Target, sterol-binding protein from Hyphomonas pacifica: MDLAELTAKADSAVEPGGDFTKKVKFDFGDVGKLFIDGAAGKADNSDGDADATIKVTWDDFVKIAQGAMDPTMAFMQGKLKVEGDMSVAMQLQSLMKKFA

Starting antibody Fv, numbered sequentially along each chain: VH: QVQLVQSGAEVKKPGASVKVSCKASGYTFTYYILNWVRQATGQGLEWMGGMLEPKGIIGYAQKFQGRVTMTTNTAISTAYMELSSLRSEDTAVYYCVREPFNLWNLKDKEEVEPWGQGTLVTVSS VL: QSVLTQPPSASGTPGQRVTISCSGSSSNIRYGTVSWYQQLPGTAPKLLIYSNDNRPSGVPDRFSGSKSGTSASLAIGGLQSEDEADYYCAALFFSQQLHRVFGGGTRLTVL

Predicted starting complex, target first:
């Protein structure tokens, strides 16, 4: 699965009126970005302002999404960095389940 | 459930050091922050420092930087806080606190945050 | 260091709704997570609210938390005499290291 496929899945999965109402941006470095606007029910590859930004390599993100890497341990190891509102990062459980 | 049992009360002279222990038993969290918090009589709560376990991201409050050391002995599920160069203003009850930490919040169970019973440290000449 | 500001006291009558404010900064409240603690006389503090607005099991639903910008708020609905206690806000945040700060506490009197 590549970033374009993930973005299409995320855009389909996030609906207005769902549980996740915040803006989160995943920054995969050179690979690109996934921007999710929970309130609007949209996802794209823009570099907009978000409530939280999750910085992680694409390869590590794929491992986390597959359940092969624990995101909390990745944070402790510096493989995953959170900028902005940490409490938004802690709300991603239901959102990430939709990508699996 | 997790229980935190602290070492007993201590009386110290100014300039001495104190080492308070905190032993955990029962169900444990996969990831947690172990905090040390103190409270002087009639005063508010004051964070001294903490460790994010198991990988050991540490933070000390600036007020205590250079005087406080926090360590663990995982073999006996015990954490320690040592405060040096004691002054009368350090007279307080010292608490250890374990709080769960999880980015994805994948647990089915509600958050629990056990506090130790507190250790009174009295610093007097 | 970073300090969270709370009113030193609050009061209400049984059945009222009381709100306790907690003012901080971007680095602590906006970008961190907020918790609230109740401390009854002679006891260790007890967690009331974690992650801004979540209640642990055993905490009545008349307690609620919120966070907006650099401020947080604890609301207590249906005030009861046993709610008379000291209340502390706290923030957890990461900036080069692990940080936590407490507010100065609010003494709630139930009239």
């Amino acid at each position: 699965m590549d970033l374009a496929e993930l973005t299409a899945k995320a855009d389909s999965a996030v609906e207005p009126g769902g549980d996740f109402t915040k803006k989160v941006k995943f920054d995969f470095g050179d690979v690109g970005k996934l921007f999710i606007d929970g309130a609007a029910g949209k996802a794209d590859n823009s570099d907009g302002d978000a409530d939280a930004t999750i910085k992680v390599t694409w390869d590590d993100f794929v491992k986390i999404a597959q359940g092969a890497m624990d995101p909390t341990m990745a944070f402790m190891q510096g493989k995953l960095k959170v900028e902005g509102d940490m409490s938004v990062a802690m709300q991603l459980q239901s959102l990430m389940k939709k990508f699996a | 459930q997790v229980q935190l049992v602290q070492s007993g009360a201590e009386v110290k002279k100014p300039g001495a050091s104190v080492k308070v222990s905190c032993k955990a038993s029962g169900y444990t969290f996969t990831y947690y922050i172990l905090n040390w918090v103190r409270q002087a009589t009639g005063q508010g709560l004051e964070w001294m420092g903490g460790m994010l376990e198991p990988k050991g991201i540490i933070g000390y409050a600036q007020k205590f930087q250079g005087r406080v050391t926090m360590t663990t002995n995982t073999a006996i599920s015990t954490a320690y806080m040592e405060l040096s160069s004691l002054r009368s203003e350090d007279t307080a009850v010292y608490y250890c606190v374990r709080e769960p930490f999880n980015l994805w919040n994948l647990k089915d169970k509600e958050e629990v945050e056990p506090w130790g019973q507190g250790t009174l440290v009295t610093v007097s000449s | 260091q970073s300090v969270l500001t709370q009113p030193p006291s609050a009061s209400g009558t049984p059945g009222q709704r009381v709100t306790i404010s907690c003012s901080g900064s971007s680095s602590n409240i906006r970008y961190g997570t907020v918790s609230w603690y109740q401390q009854l006389p002679g006891t260790a503090p007890k967690l009331l609210i974690y992650s801004n607005d979540n209640r642990p099991s055993g905490v009545p639903d008349r307690f609620s938390g919120s966070k907006s910008g650099t401020s947080a708020s604890l609301a207590i609905g249906g005030l009861q005499s046993e709610d008379e206690a000291d209340y502390y806000c706290a923030a957890l945040f990461f900036s080069q290291q692990l940080h936590r700060v407490f507010g100065g506490g609010t003494r709630l009197t139930v009239l």

All structures, and all calls on whether an edit helped or hurt binding, were computed rather than measured.

## Variant 1

The predicted affinity of VH L34N+K55R with VL R30G+T33F came out behind the starting design, which remained the template. VH Arg55 kept the lysine's contact with target Met76 and added packing and a hydrogen bond at target Phe75. VL Phe33 left target Ser87 for Met90 and Gln91, while VH Asn34 and VL Gly30 made little or no contact.

The VL Tyr31 and Asn52 hydrogen bonds to target Met86 and Ser87 disappeared, as did the VL Lys67 salt bridge to target Asp85. These losses may have outweighed the new packing.

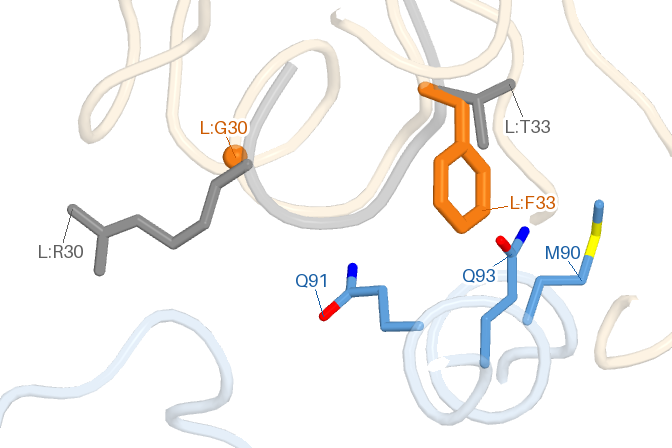
VL T33F and R30G near target Met90, Gln91 and Gln93, with old side chains gray, new ones orange and target residues blue. The close-ups each come from a single predicted structure, whose polar contacts are dashed; the discussion ignores those that don't recur across predictions.

## Variant 2

Owing to VH N105I, the modelled complex weakened sharply. In CDR-H3, Asn105 had only grazed target Met90 and Gln93, whereas isoleucine settled against Gln93. That small difference did not explain so large a drop.

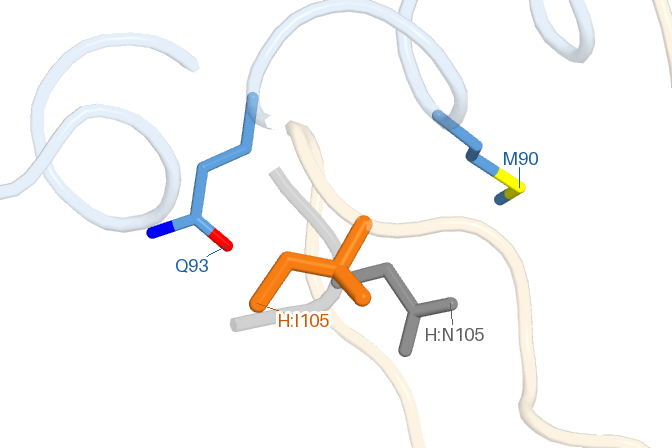
VH N105I beside target Met90 and Gln93.

## Variant 3

VH F101M+N102K+L103G+W104E, against the template, was predicted to bind far more weakly and could not be placed reliably. VH Phe101 and Leu103 had covered target Thr72, Phe75 and Met86, and VH Trp104 had lain against target Ile64, Pro71, Leu92 and Met96. Removing bulk and adding charge probably left this largely nonpolar surface without a suitable partner.

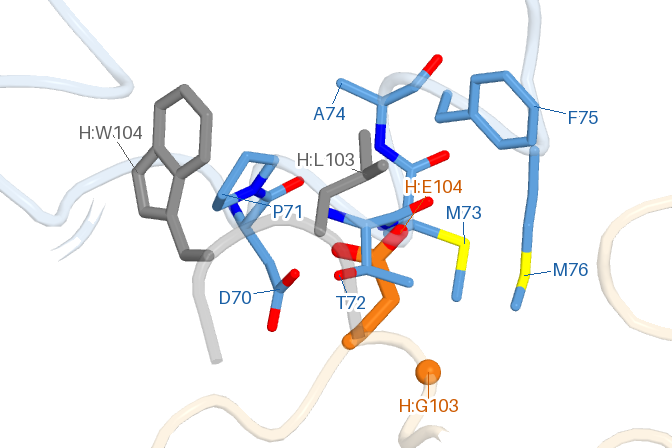
VH W104E and L103G overlaid on the template's pose, near target Asp70 through Met76.

## Variant 4

The change was VH P54G+K107R+D108P with VL N52D, and the computed verdict was stabilizing for binding. This became the template.

The binder shifted on the target. VH Gly54 gave up the proline's contacts with target Met73 and Met76, while VH Arg107 reached target Gly67, where lysine had found no steady partner. VH Pro108 made no lasting contact but may have stiffened CDR-H3. VL Asp52 lost the asparagine's hydrogen bond to target Ser87 and only brushed Gln93.

VH Tyr31 left target Asp70 and Thr72 and gained Gln77, VH Lys55 hydrogen-bonded to the target Phe75 backbone, and VH Phe101 picked up target Met76. The new seating may have mattered more than any individual contact.

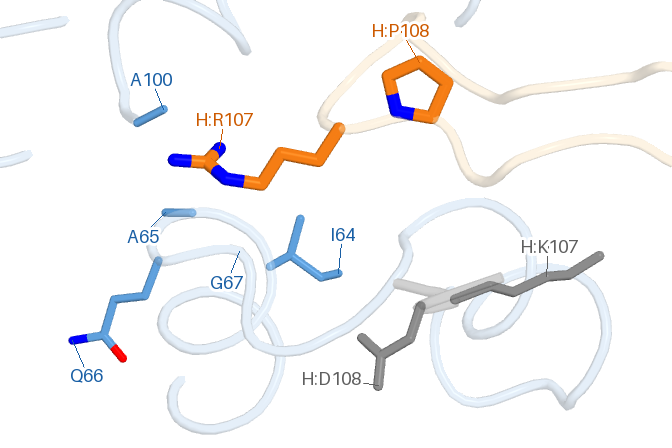
VH K107R and D108P near target Ile64, Ala65, Gln66 and Gly67.

## Variant 5

In terms of predicted binding, VH L106I was a step backward. Leucine had contacted target Pro71, Met96 and Lys97; isoleucine lost Lys97, and neighboring VH Arg107 moved from target Gly67 to Thr72. The two side chains are similarly hydrophobic, so branching closer to the backbone probably spoiled the fit.

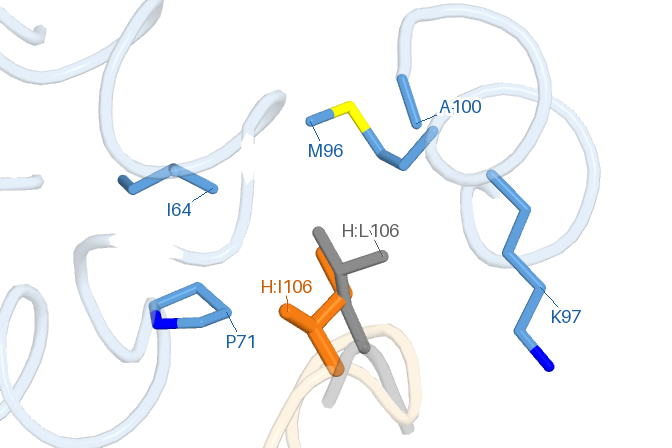
VH L106I among target Ile64, Pro71, Met96 and Lys97.

## Variant 6

With VH Y31D+R107F and VL T33I+F94Y, predicted affinity fell far behind the template, and the model gave no dependable placement. VH Tyr31 had rested on target Met73, Met76 and Gln77, and VL Phe94 on target Met86, Ser87 and Met90. A carboxylate or extra hydroxyl may have been costly beside these methionines, though the other edits could also have contributed.

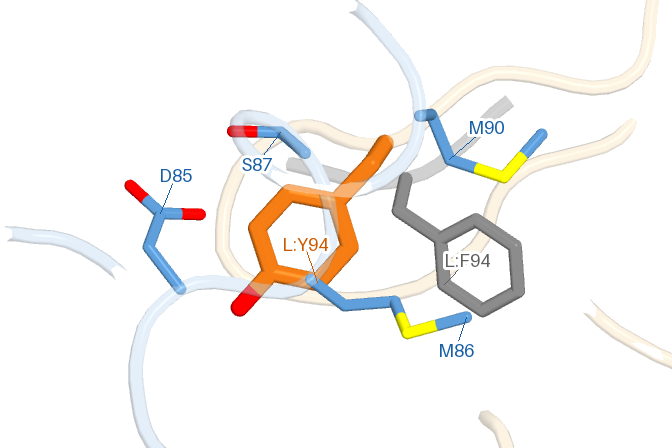
VL F94Y overlaid on the template's pose, near target Asp85, Met86, Ser87 and Met90.

## Variant 7

VL D52G greatly weakened the modelled complex. This CDR-L2 aspartate had scarcely reached target Gln93, yet its removal moved the binder. VH Tyr31 regained its hydrogen bond to target Asp70 and left Gln77, while VH Lys55 and Ile57 lost their hydrogen bond and packing, respectively, at target Phe75. This partial return to the starting contacts suggested that VL Asp52 supported the newer pose indirectly.

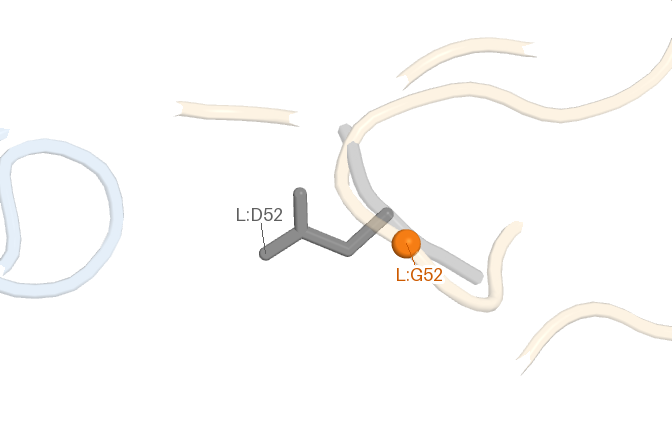
VL D52G, with no target residue close enough to be drawn.

## Variant 8

Compared with the template, VH L52D was far weaker in the prediction. The CDR-H2 leucine had lain against target Met76; aspartate instead met Met73 and hydrogen-bonded to Gln77. The binder shifted, pulling VH Tyr31 off target Met76 and Gln77 and breaking the VH Lys55 bond to target Phe75. New contacts formed, but apparently could not pay for placing a charge at a nonpolar patch.

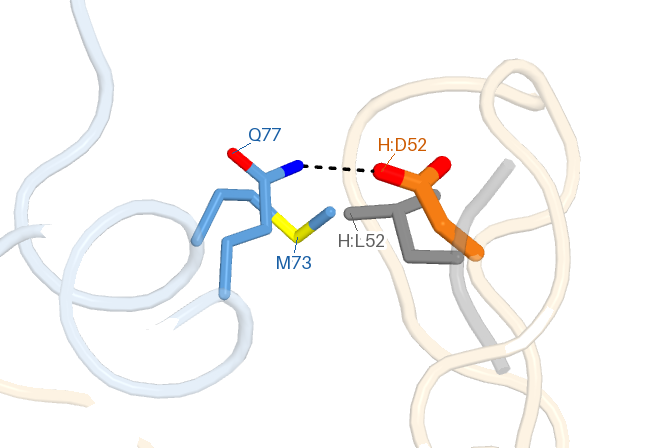
VH L52D beside target Met73 and Gln77.

## Variant 9

The edit was VH N105I, now on the variant 4 template, and it was computed to stabilize binding. It was carried forward.

Asparagine had only skimmed target Gln93 and Lys97, whereas position 105 now formed a backbone hydrogen bond to Gln93. VH Leu103 moved its packing from target Pro71 and Thr72 to Leu80 and Met90, and VH Phe101 gained target Phe75. Since the same edit had hurt in variant 2, its benefit probably lay in how it seated the loop in this background.

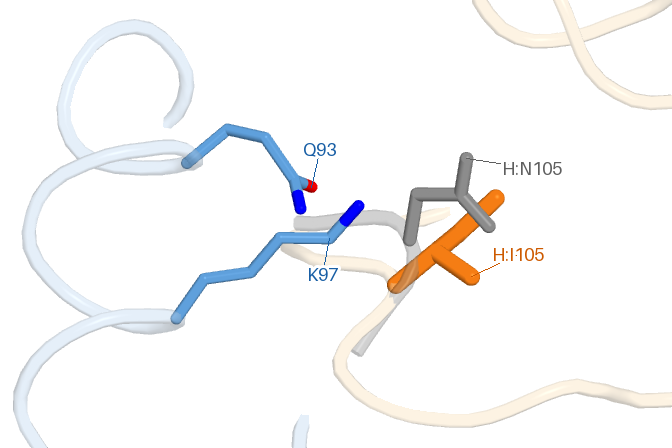
VH N105I beside target Gln93 and Lys97.

## Variant 10

For predicted binding, VH Y32F+F101Y+L106N with VL T33V was a large step backward, leaving the pose uncertain. VH Tyr32 and VL Thr33 had been peripheral. VH Phe101, however, had engaged target Thr72, Phe75, Met76, Met86 and Met90, and VH Leu106 had engaged target Ile64, Pro71, Met96 and Lys97. Polar groups at these two sites were the likeliest cause.

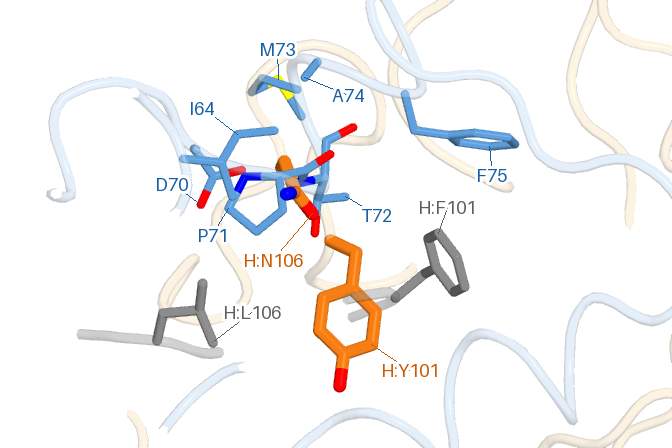
VH L106N and F101Y overlaid on the template's pose, near target Ile64 and Asp70 through Phe75.

## Variant 11

The modelled affinity of VH Y31H came out well behind the template. The smaller, more polar histidine traded tyrosine's packing on target Met76 and Gln77 for a hydrogen bond to Asp70. VH Leu103 and Trp104 also lost target Met90, and VH Leu106 lost target Ile64. As in variant 7, a bond from this CDR-H1 position to target Asp70 accompanied a poorer result.

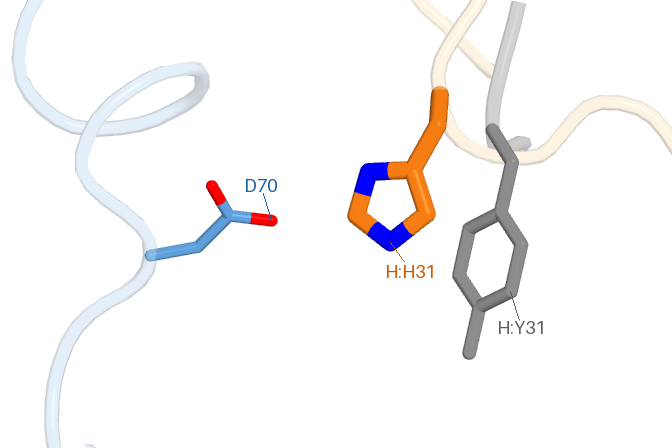
VH Y31H beside target Asp70.

## Variant 12

Under VH F101Y+L106Y+K109N with VL F94Y, the predicted complex weakened severely and had no trustworthy arrangement. Each tyrosine brought a hydroxyl and extra bulk to a position that had contacted target methionines. VH Asn109 also lacked the charge behind the lysine's salt bridge to target Asp70. These possible causes could not be separated.

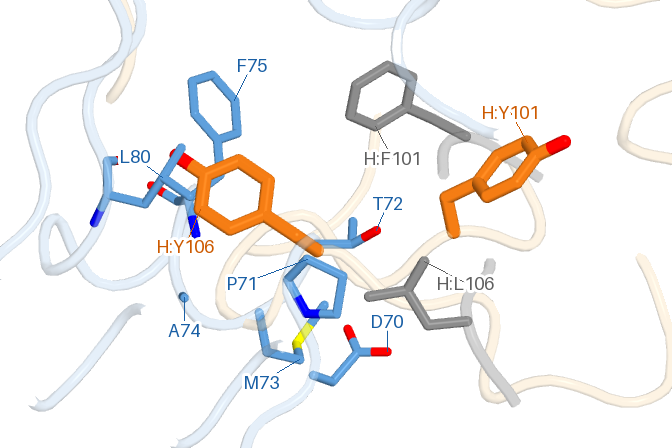
VH L106Y and F101Y overlaid on the template's pose, near target Asp70 through Phe75 and Leu80.

## Variant 13

Set against the template, VH Y31R+Y32F+R107K with VL R30K was computed to be much weaker, with its position unresolved. VH Arg107 had hydrogen-bonded to the backbone of target Gln66 and Gly67, and VL Arg30 to that of target Asp19. Lysine retains the charge but lacks arginine's reach and spread of donors. Losing the VH Tyr31 ring beside target Met76 was an equally plausible cause.

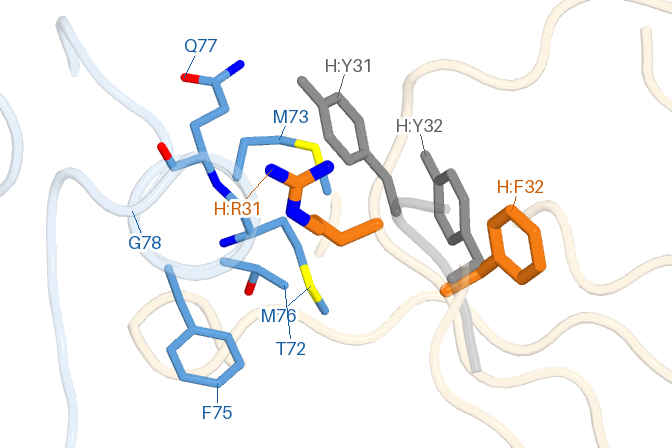
VH Y31R and Y32F overlaid on the template's pose, near target Met73, Phe75, Met76 and Gln77.

## Variant 14

The change was VH I57M+I105P+P108D with VL F93Y, and the predicted effect was strongly destabilizing. VH Met57 held target Phe75 more loosely than isoleucine had. VH Pro105 touched target Gln93 without the backbone hydrogen bond, and VH Leu103 lost target Leu80. Neither VH Asp108 nor VL Tyr93 made steady contact. Moving a proline within CDR-H3 may have distorted the loop.

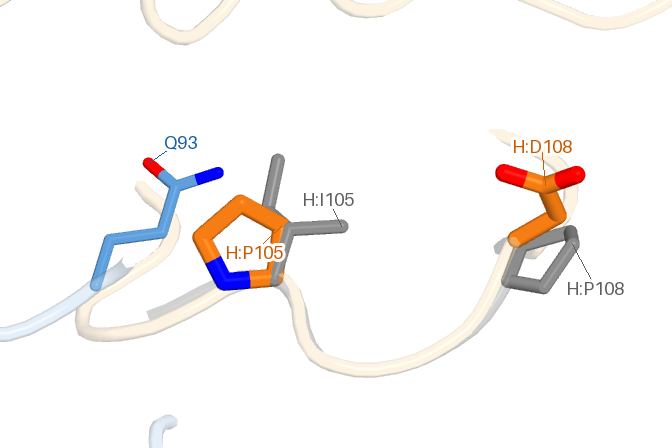
VH I105P and P108D near target Gln93.

## Variant 15

In terms of expected binding, VH L103F was a loss relative to the template. Phenylalanine kept leucine's backbone hydrogen bond to target Thr72 and its packing on Leu80 and Met90, and added contact with Thr72, Phe75, Val82, Met86 and Ala89. VH Trp104 also reached target Phe26. These gains did not explain the decline, although the larger ring may have crowded the site.

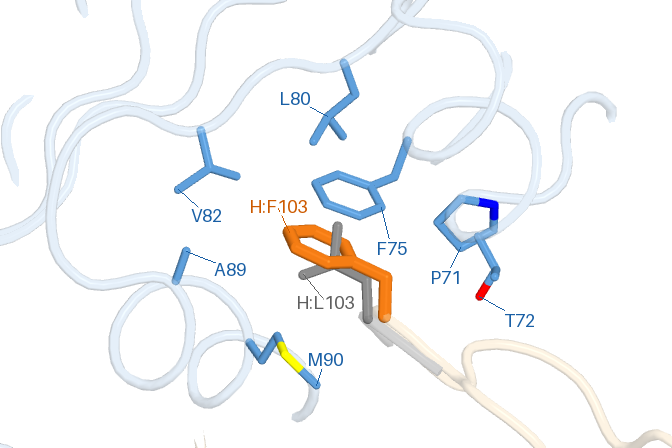
VH L103F among target Thr72, Phe75, Leu80, Val82, Ala89 and Met90.

## Best design and what the target favored

Variant 9 was the best overall, predicted with a confident interface to bind far better than the start. It carried VH P54G+N105I+K107R+D108P and VL N52D.

Final sequence: VH: QVQLVQSGAEVKKPGASVKVSCKASGYTFTYYILNWVRQATGQGLEWMGGMLEGKGIIGYAQKFQGRVTMTTNTAISTAYMELSSLRSEDTAVYYCVREPFNLWILRPKEEVEPWGQGTLVTVSS VL: QSVLTQPPSASGTPGQRVTISCSGSSSNIRYGTVSWYQQLPGTAPKLLIYSDDNRPSGVPDRFSGSKSGTSASLAIGGLQSEDEADYYCAALFFSQQLHRVFGGGTRLTVL

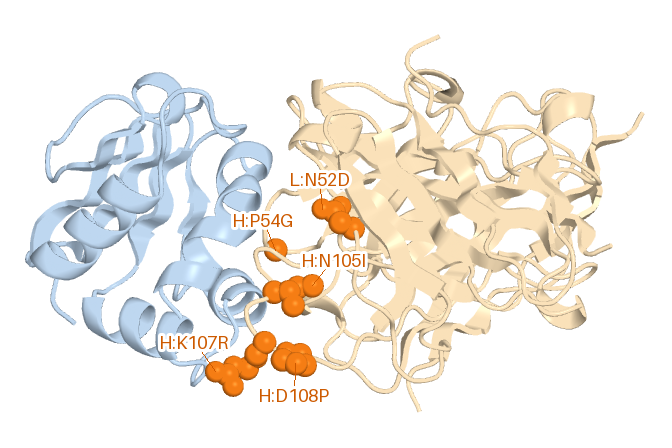
The final complex, with the target pale blue, the binder pale orange and side chains differing from the start as orange spheres.

The predictions favored a hydrophobic CDR-H3 against the target's methionine-rich, largely helical surface. VH Phe101 covered target Phe75, Met76, Met86 and Met90, while VH Trp104 reached target Ile54, Pro71, Leu80, Leu92 and Met96; both were edited only in combinations. Single edits supported leucine at VH 103 and 106, and isoleucine at VH 105 only in the shifted pose.

Around this core, the models preferred VH Tyr31 and Leu52 against target Met76, and VL Asp52 despite its minimal contact. The best design also set VL Phe94 against target Met86 and Met90. Its charged side chains tied down polar groups: VH Lys55, VH Arg107 and VL Arg30 bound target backbone, and VH Lys109 paired with target Asp70.

The predictions argued against adding charges or hydroxyls at the nonpolar contacts, trading Met76 packing for a hydrogen bond, and assuming that a similar or larger hydrophobic residue would fit as well.